# A minibinder on the helical face of Halomonas diamine N-acetyltransferase

The surface covered by the binder is a largely helical patch near the N-terminus of Halomonas diamine N-acetyltransferase, with exposed aromatic side chains bordered by charged ones. The binder, 63 residues long, meets it with β-strands, loops and a helix.

Target sequence: MKISLEPITKHNWDQVARLKVSDEQRQFVADNAYSIAESLFSEHSVARAICVGGEPVGFIMYESLAYAGKPREFNIYRLMVGRDFQHCGIGRKGMRLTLDALLEQEGARRITVCYVPGNDVASDFYKSLGFREVGVSNAEMVAEIVAETTTDASSSDLHC

Starting binder: ETYRLESSRGLLEVVPESDDEYRLKVYRRRDGRPDGPFEPTGMELRLTREEVEDLVAAWRRRR

Predicted complex (target, then binder):
């Protein structure tokens, strides 16, 4: 099973927008379309399709906090996997790919997620990905991954 | 009928094309300026009338 992150384009976003996360979601097309469209209003927001073999099965959204003077900080604010593709670890793999891209390619120093305090399912999920809970802000639990700047002990001339 | 859902950041325009077929067009503000002109993003989506009604309701709820 090959998982990839793909741009959401005029050619595939109909398929992405029509992904339904649960049977209880009645207005999912409108909600998905709204979220994807809103990400297009900002240069700092990014939406990506999570694909299996090139077919969209979910999506993930994140933003750079560069607008707030924090160009190395990112917030992942939406992750969904279509109902028919859950229980296969797709959400975890999509998140891992996103984290790797942010840390390795975008120079991220801090990546955050937010969820309802006391949501043990979300807490366990994010902790397993390396997030650490740091407190409640605006009635949401905040968890983070921090890319630490390491003073390399092998740098013998660093009286810097 | 045509819907024009405008904000300081962007515009959602919904235009009828045929029976129960609408086209959603997404625009953003040039340079992010609240009074700047709208620029097309190139993103368009075909919606049914019911989906348009849901979208309009969602927009109004989140404003």
């Amino acid at each position: 099973m090959k998982i990839s992150l793909e741009p959401i384009t005029k050619h595939n976003w109909d398929q992405v927008a029509r992904l339904k996360v649960s049977d209880e979601q009645r207005q999912f097309v409108a909600d998905n379309a709204y979220s994807i469209a809103e990400s297009l209003f900002s240069e700092h927001s990014v939406a990506r399709a999570i694909c299996v073999g090139g077919e969209p099965v979910g999506f993930i959204m994140y933003e750079s906090l560069a607008y707030a003077g924090k160009p190395r900080e990112f917030n992942i604010y939406r992750l969904m996997v279509g109902r028919d593709f859950q229980h296969c670890g797709i959400g975890r793999k999509g998140m891992r790919l996103t984290l790797d891209a942010l840390l390795e390619q975008e120079g991220a120093r801090r990546i955050t997620v937010c969820y309802v305090p006391g949501n043990d399912v979300a807490s366990d999920f994010y902790k397993s990905l390396g997030f650490r809970e740091v407190g409640v802000s605006n009635a949401e639990m905040v968890a983070e991954i921090v890319a630490e700047t390491t003073t390399d002990a092998s740098s013998s001339d660093l009286h810097c | 009928e045509t819907y024009r859902l405008e904000s300081s950041r962007g515009l959602l325009e919904v235009v009828p094309e045929s029976d129960d077929e609408y086209r959603l067009k997404v625009y953003r503000r040039r340079d992010g300026r609240p009074d700047g002109p709208f620029e097309p993003t190139g993103m368009e989506l075909r919606l049914t009338r019911e989906e348009v009604e849901d979208l309009v309701a969602a927009w109004r709820r989140r404003r």

Every structure and outcome here is a prediction, with no binding measurement behind it.

Initially, the binder's strands lie over target Trp13, Ala37, Leu40 and Phe41, while its helix covers target Tyr34 and makes salt bridges to Arg18 and Asp31. Each design is built from and compared with the reference, the best design so far. Edits are always in the binder.

## Design 1: Leu45 to His

Changing Leu45 to His gives a design far inferior by the score. The leucine, on the fourth strand, packs against target Trp13 and Asp14, whereas histidine yields no reliably placed complex. A polar ring probably fits poorly against the tryptophan.

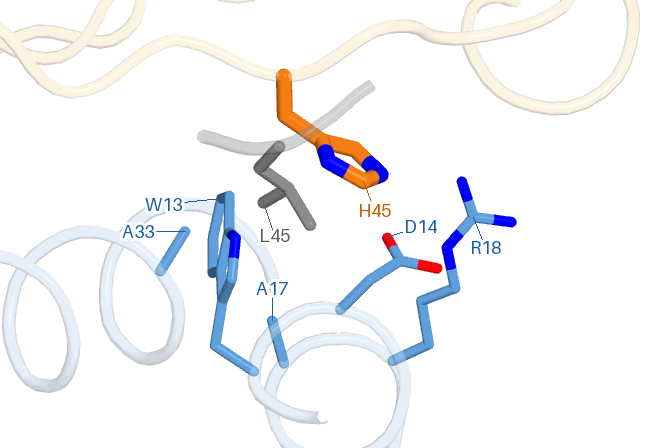
Leu45 to His, with the old side chain gray, the new one orange and target Trp13, Asp14, Ala17, Arg18 and Ala33 blue. Throughout, dashed lines are the polar contacts of just the one model drawn; the description keeps to bonds found in a majority of the models.

## Design 2: Arg33 to Glu and Met43 to Trp

With Arg33 to Glu and Met43 to Trp together, the design is superior by the score and becomes the reference. Loop residue 33 makes no lasting target contact in either form. Trp43, also in a loop, keeps methionine's contacts with target Ile8, Thr9, Trp13 and Leu40 and adds Lys10. The broad indole plausibly covers this patch better, though the two edits cannot be credited separately.

Elsewhere, binder Arg9 gains a hydrogen bond to the backbone of target Phe41. Less favorably, binder Asp31 approaches the like-charged target Glu43, and binder Leu24 and Trp59 lose contact with target Trp13 and Phe41, respectively.

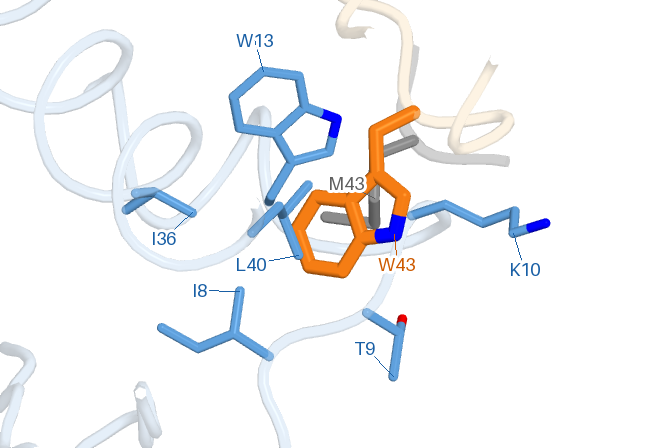
Met43 to Trp among target Ile8, Thr9, Lys10, Trp13, Ile36 and Leu40.

## Design 3: Val26 to Ile

Val26 to Ile leaves the score about level, so valine stays. On the third strand, valine touches target Trp13 and Ala37, and isoleucine also reaches Leu40 and Phe41. This hydrophobic site seems to have room for another carbon without rewarding it.

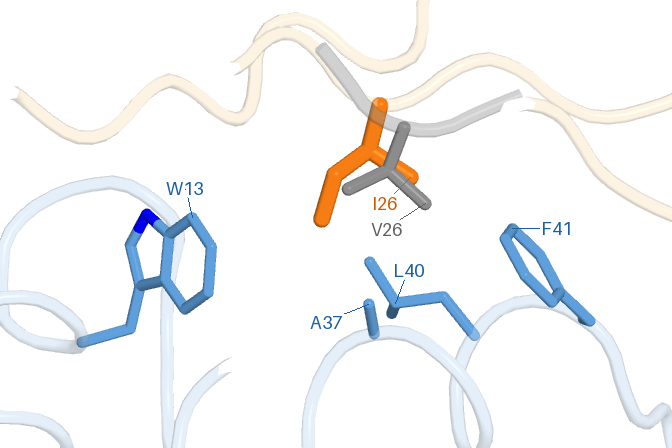
Val26 to Ile beside target Trp13, Ala37, Leu40 and Phe41.

## Design 4: Arg28 to Glu

The design carrying Arg28 to Glu is inferior by the score. This third-strand arginine only grazes target Leu40 and Phe41. Glutamate makes no lasting contact, and binder Val26 loses target Ala37. Negative charge may be unwelcome on a binder edge that already lies near target Glu43.

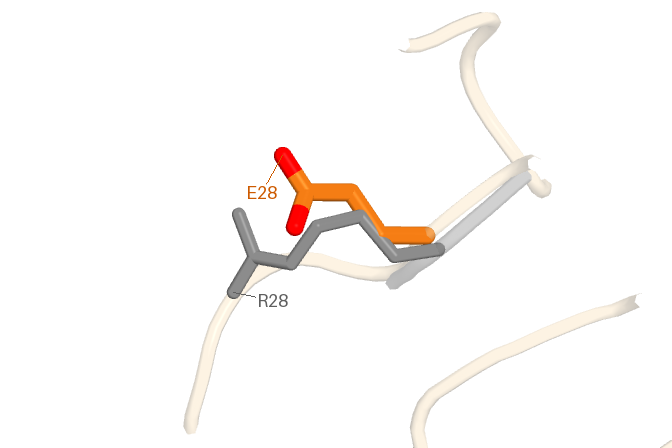
Arg28 to Glu, with the old binder overlaid on the new pose and no target residue close enough to draw.

## Design 5: Arg63 to Gln

Arg63 to Gln proves superior by the score and is carried into the reference. Neither side chain at this C-terminal position holds a steady contact with the target. The edit removes a charge from an arginine-rich tail, but the contacts do not explain the gain.

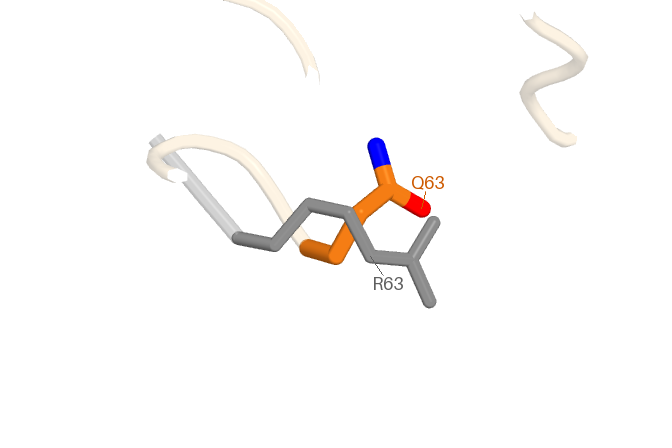
Arg63 to Gln, with no target residue near enough to show.

## Design 6: Leu45 to Met

By the score, Leu45 to Met is superior, and it joins the reference. Methionine retains leucine's packing on target Trp13 and Asp14 and extends to Ala17 and Ala33, while binder Leu24 regains target Trp13. A flexible, unbranched, nonpolar chain can probably reach the space over the two alanines, which would also fit the poor showing of rigid, polar histidine.

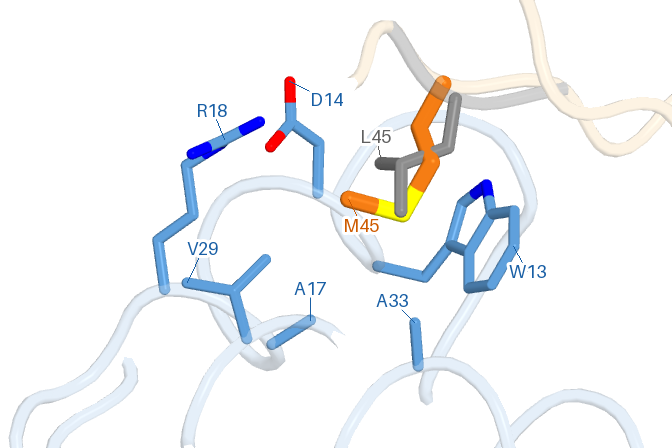
Leu45 to Met among target Trp13, Asp14, Ala17, Arg18, Val29 and Ala33.

## Design 7: Trp43 to Ile

Trp43 to Ile is far inferior by the score. Tryptophan spans target Ile8, Thr9, Lys10, Trp13 and Leu40, but with isoleucine the binder finds no dependable position. Hydrophobicity alone appears insufficient: a short, branched chain presumably lacks the reach of tryptophan or methionine.

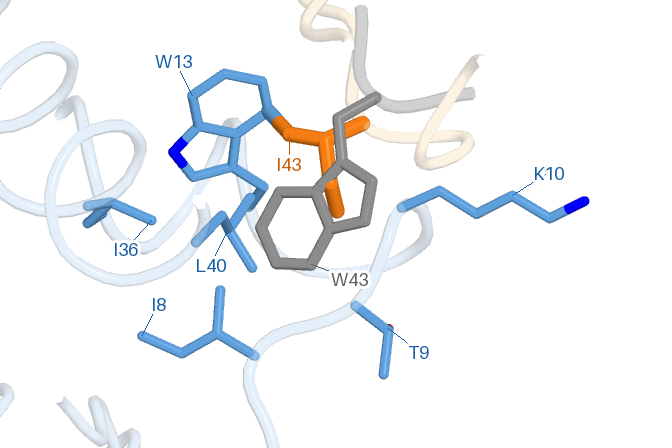
Trp43 to Ile beside target Ile8, Thr9, Lys10, Trp13, Ile36 and Leu40.

## Design 8: Trp43 to Ile and Glu51 to Gln

Combining Trp43 to Ile with Glu51 to Gln also scores as far inferior, and the placement is again uncertain. In the reference, Glu51 on the helix forms a salt bridge with target Arg18 and packs on Val29. Neutral glutamine cannot supply that charge pairing, but Ile43 alone already unsettles the complex, so glutamine's own effect is unknown.

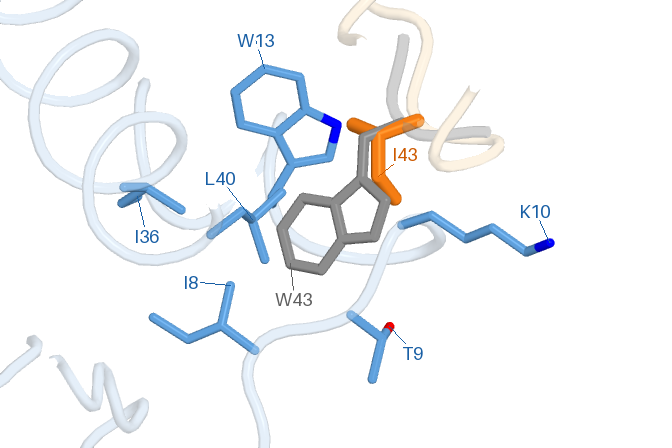
Trp43 to Ile, overlaid on the earlier design's pose, with target Ile8, Thr9, Lys10, Trp13, Ile36 and Leu40.

## Design 9: Leu47 to Lys

Replacing Leu47 with Lys makes the design far inferior by the score. The fourth-strand leucine only brushes target Arg18 and Val29, yet lysine leaves no convincing complex. It may be repelled by that arginine, or it may disturb packing within the binder.

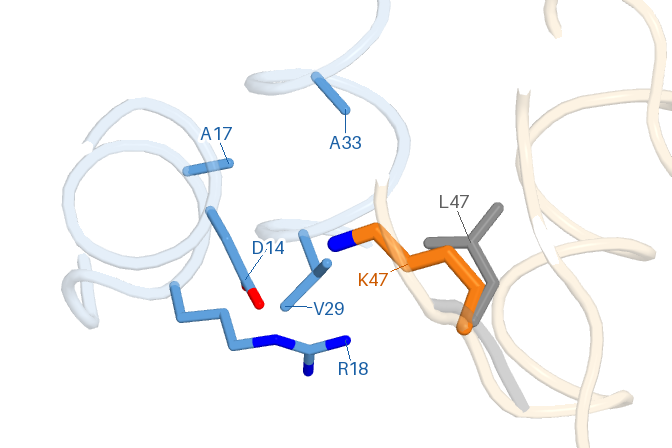
Leu47 to Lys, overlaid on the earlier design's pose, near target Asp14, Ala17, Arg18, Val29 and Ala33.

## Design 10: Trp43 to Pro

For Trp43 to Pro, the result is far inferior by the score. Proline keeps target Thr9 and Lys10 but gives up Ile8, Trp13 and Leu40. Neighboring binder Glu44 loses its backbone hydrogen bond to target Trp13, and binder Leu12 leaves target Tyr34.

New contacts from binder Arg9, Val26 and Arg28, to target Glu38 (a salt bridge), Leu40 and Glu43 respectively, do not compensate. Proline probably both undersupplies the patch and constrains the backbone leading into the fourth strand.

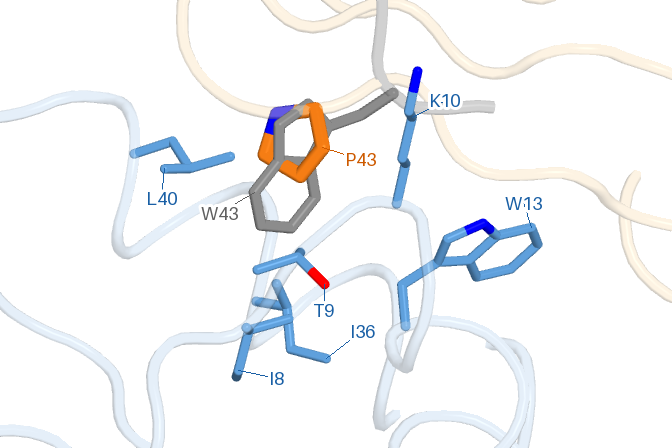
Trp43 to Pro against target Ile8, Thr9, Lys10, Trp13, Ile36 and Leu40.

## Design 11: Arg62 to Leu

Arg62 to Leu comes out inferior by the score. At the end of the helix, the reference's arginine packs on target Tyr34 and forms a salt bridge with Glu38. Leucine preserves only the packing, which suggests that the charge pair matters.

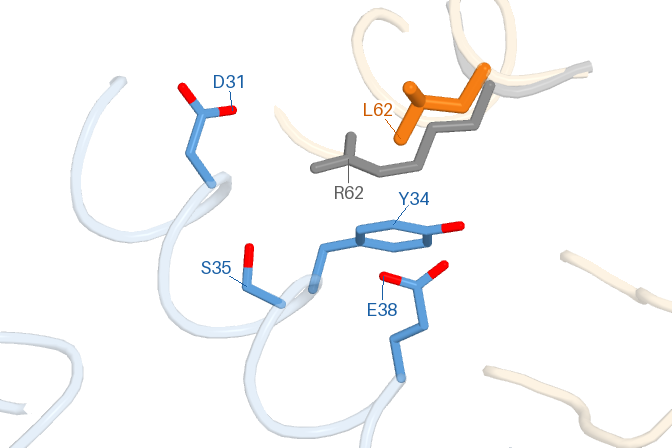
Arg62 to Leu near target Asp31, Tyr34, Ser35 and Glu38.

## Design 12: Glu51 to Tyr

The score rates Glu51 to Tyr far inferior. Tyrosine still touches target Val29 and picks up Arg26, but the salt bridge to Arg18 is gone. Binder Val26 trades target Phe41 for Leu40, and binder Met45 loses target Ala17. The lost charge and added bulk probably both affect how the binder sits.

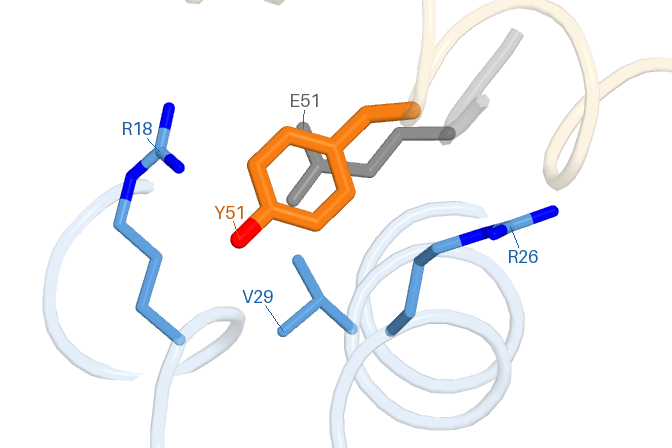
Glu51 to Tyr with target Arg18, Arg26 and Val29.

## Design 13: Tyr27 to Thr

With Tyr27 to Thr, the design is far inferior by the score. Both residues make only glancing contact with target Phe41 from the third strand, though binder Met45 loses target Ala17. That hardly explains so large a drop; the tyrosine may support the binder's own sheet.

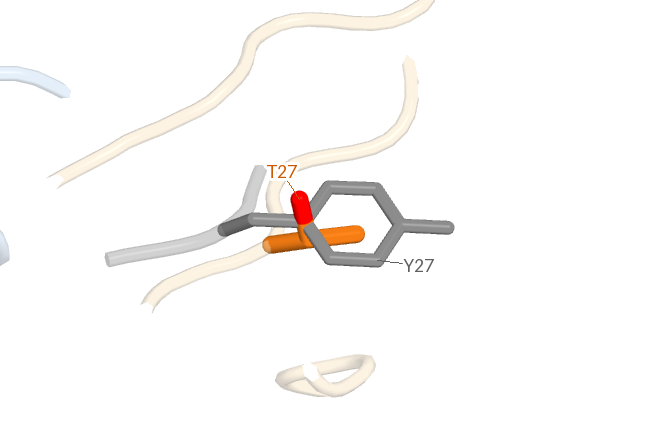
Tyr27 to Thr, with no target residue close enough to draw.

## Design 14: Leu47 to Trp and Glu51 to Phe

Leu47 to Trp paired with Glu51 to Phe is far inferior by the score. Both original residues face target Arg18 and Val29, and the new pair gives no trustworthy binding geometry. Two large rings may crowd this spot, and phenylalanine cannot form the salt bridge, but their separate effects are unresolved.

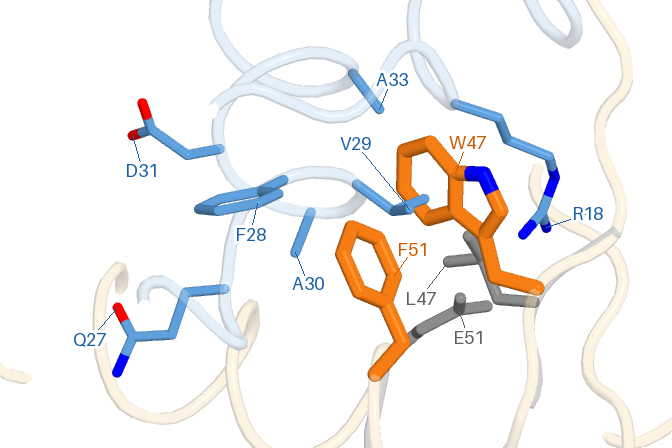
Leu47 to Trp and Glu51 to Phe, overlaid on the earlier design's pose, near target Arg18, Gln27, Phe28, Val29, Ala30, Asp31 and Ala33.

## Design 15: Arg46 to Glu

Arg46 to Glu scores about the same as the reference and is not kept. This fourth-strand residue hydrogen-bonds to target Arg18 through its backbone, before and after the edit. That likely explains why reversing the side-chain charge matters so little.

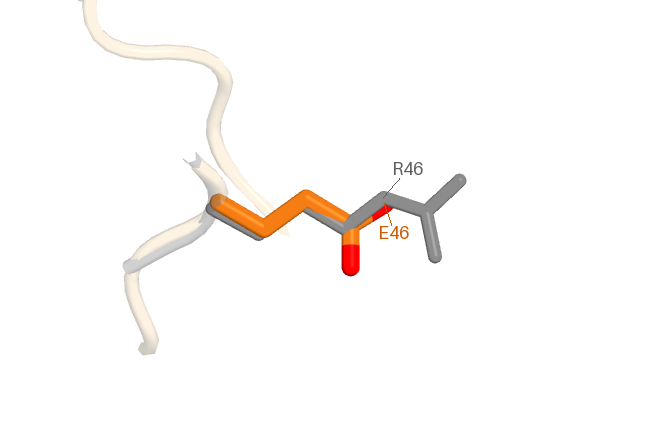
Arg46 to Glu, with no target residue near enough to show.

## Design 16: Glu44 to Lys and Met45 to Val

Together, Glu44 to Lys and Met45 to Val are far inferior by the score. In the reference, Glu44 makes a backbone hydrogen bond to target Trp13, and Met45 covers target Trp13, Asp14, Ala17 and Ala33. The variant has no well-defined pose. Valine may be too short for this site, although the charge reversal could also contribute.

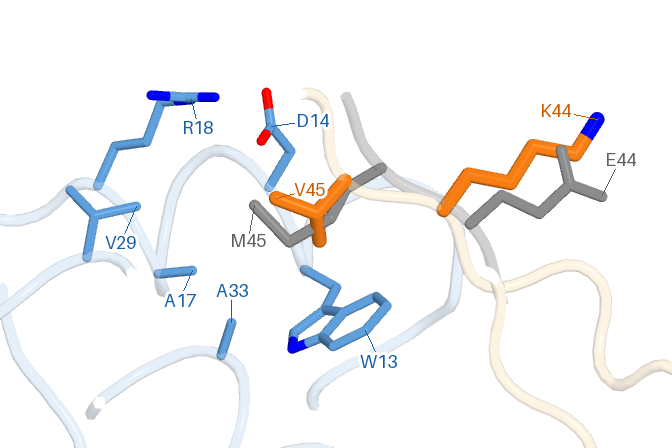
Glu44 to Lys and Met45 to Val near target Trp13, Asp14, Ala17, Arg18, Val29 and Ala33.

## Design 17: Gln63 to Phe

Gln63 to Phe yields a design far inferior by the score. In this comparison, both side chains just skim target Tyr34, so the contacts offer no explanation. An exposed hydrophobic ring may suit the terminus less than a neutral polar chain.

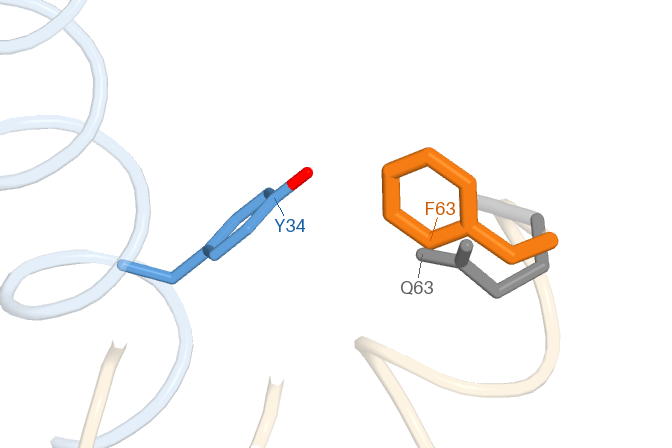
Gln63 to Phe beside target Tyr34.

## What this target wants from a binder

The best design overall is design 6, which carries Arg33 to Glu, Met43 to Trp, Leu45 to Met and Arg63 to Gln. It is far superior to the start by the score, and its interface is predicted with confidence.

Final binder: ETYRLESSRGLLEVVPESDDEYRLKVYRRRDGEPDGPFEPTGWEMRLTREEVEDLVAAWRRRQ

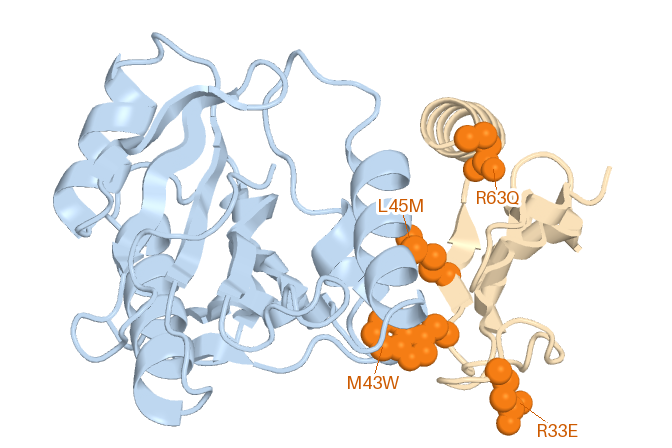
The final complex, with the target pale blue, the binder pale orange and side chains that differ from the start as orange spheres.

The predictions favor long or broad nonpolar side chains around target Trp13: tryptophan at binder position 43, reaching from target Ile8 to Leu40, and methionine at 45, extending to target Ala17 and Ala33. Valine or isoleucine serves at binder position 26. Binder Leu12, Leu55 and Trp59 cover target Tyr34 in the model, though no edit tests them.

Around this core, the predictions favor complementary charges, with binder Glu51 against target Arg18 and binder Arg62 against target Glu38. Binder positions 44 and 46 contribute backbone hydrogen bonds, and 46 accepts either charge. Binder Tyr27, Arg28 and Leu47 are best retained despite their slight contacts, and glutamine is preferred at 63.

The predictions argue against isoleucine or proline at binder position 43, histidine at 45, lysine at 47, glutamate at 28, and aromatic rings at 51 or 63.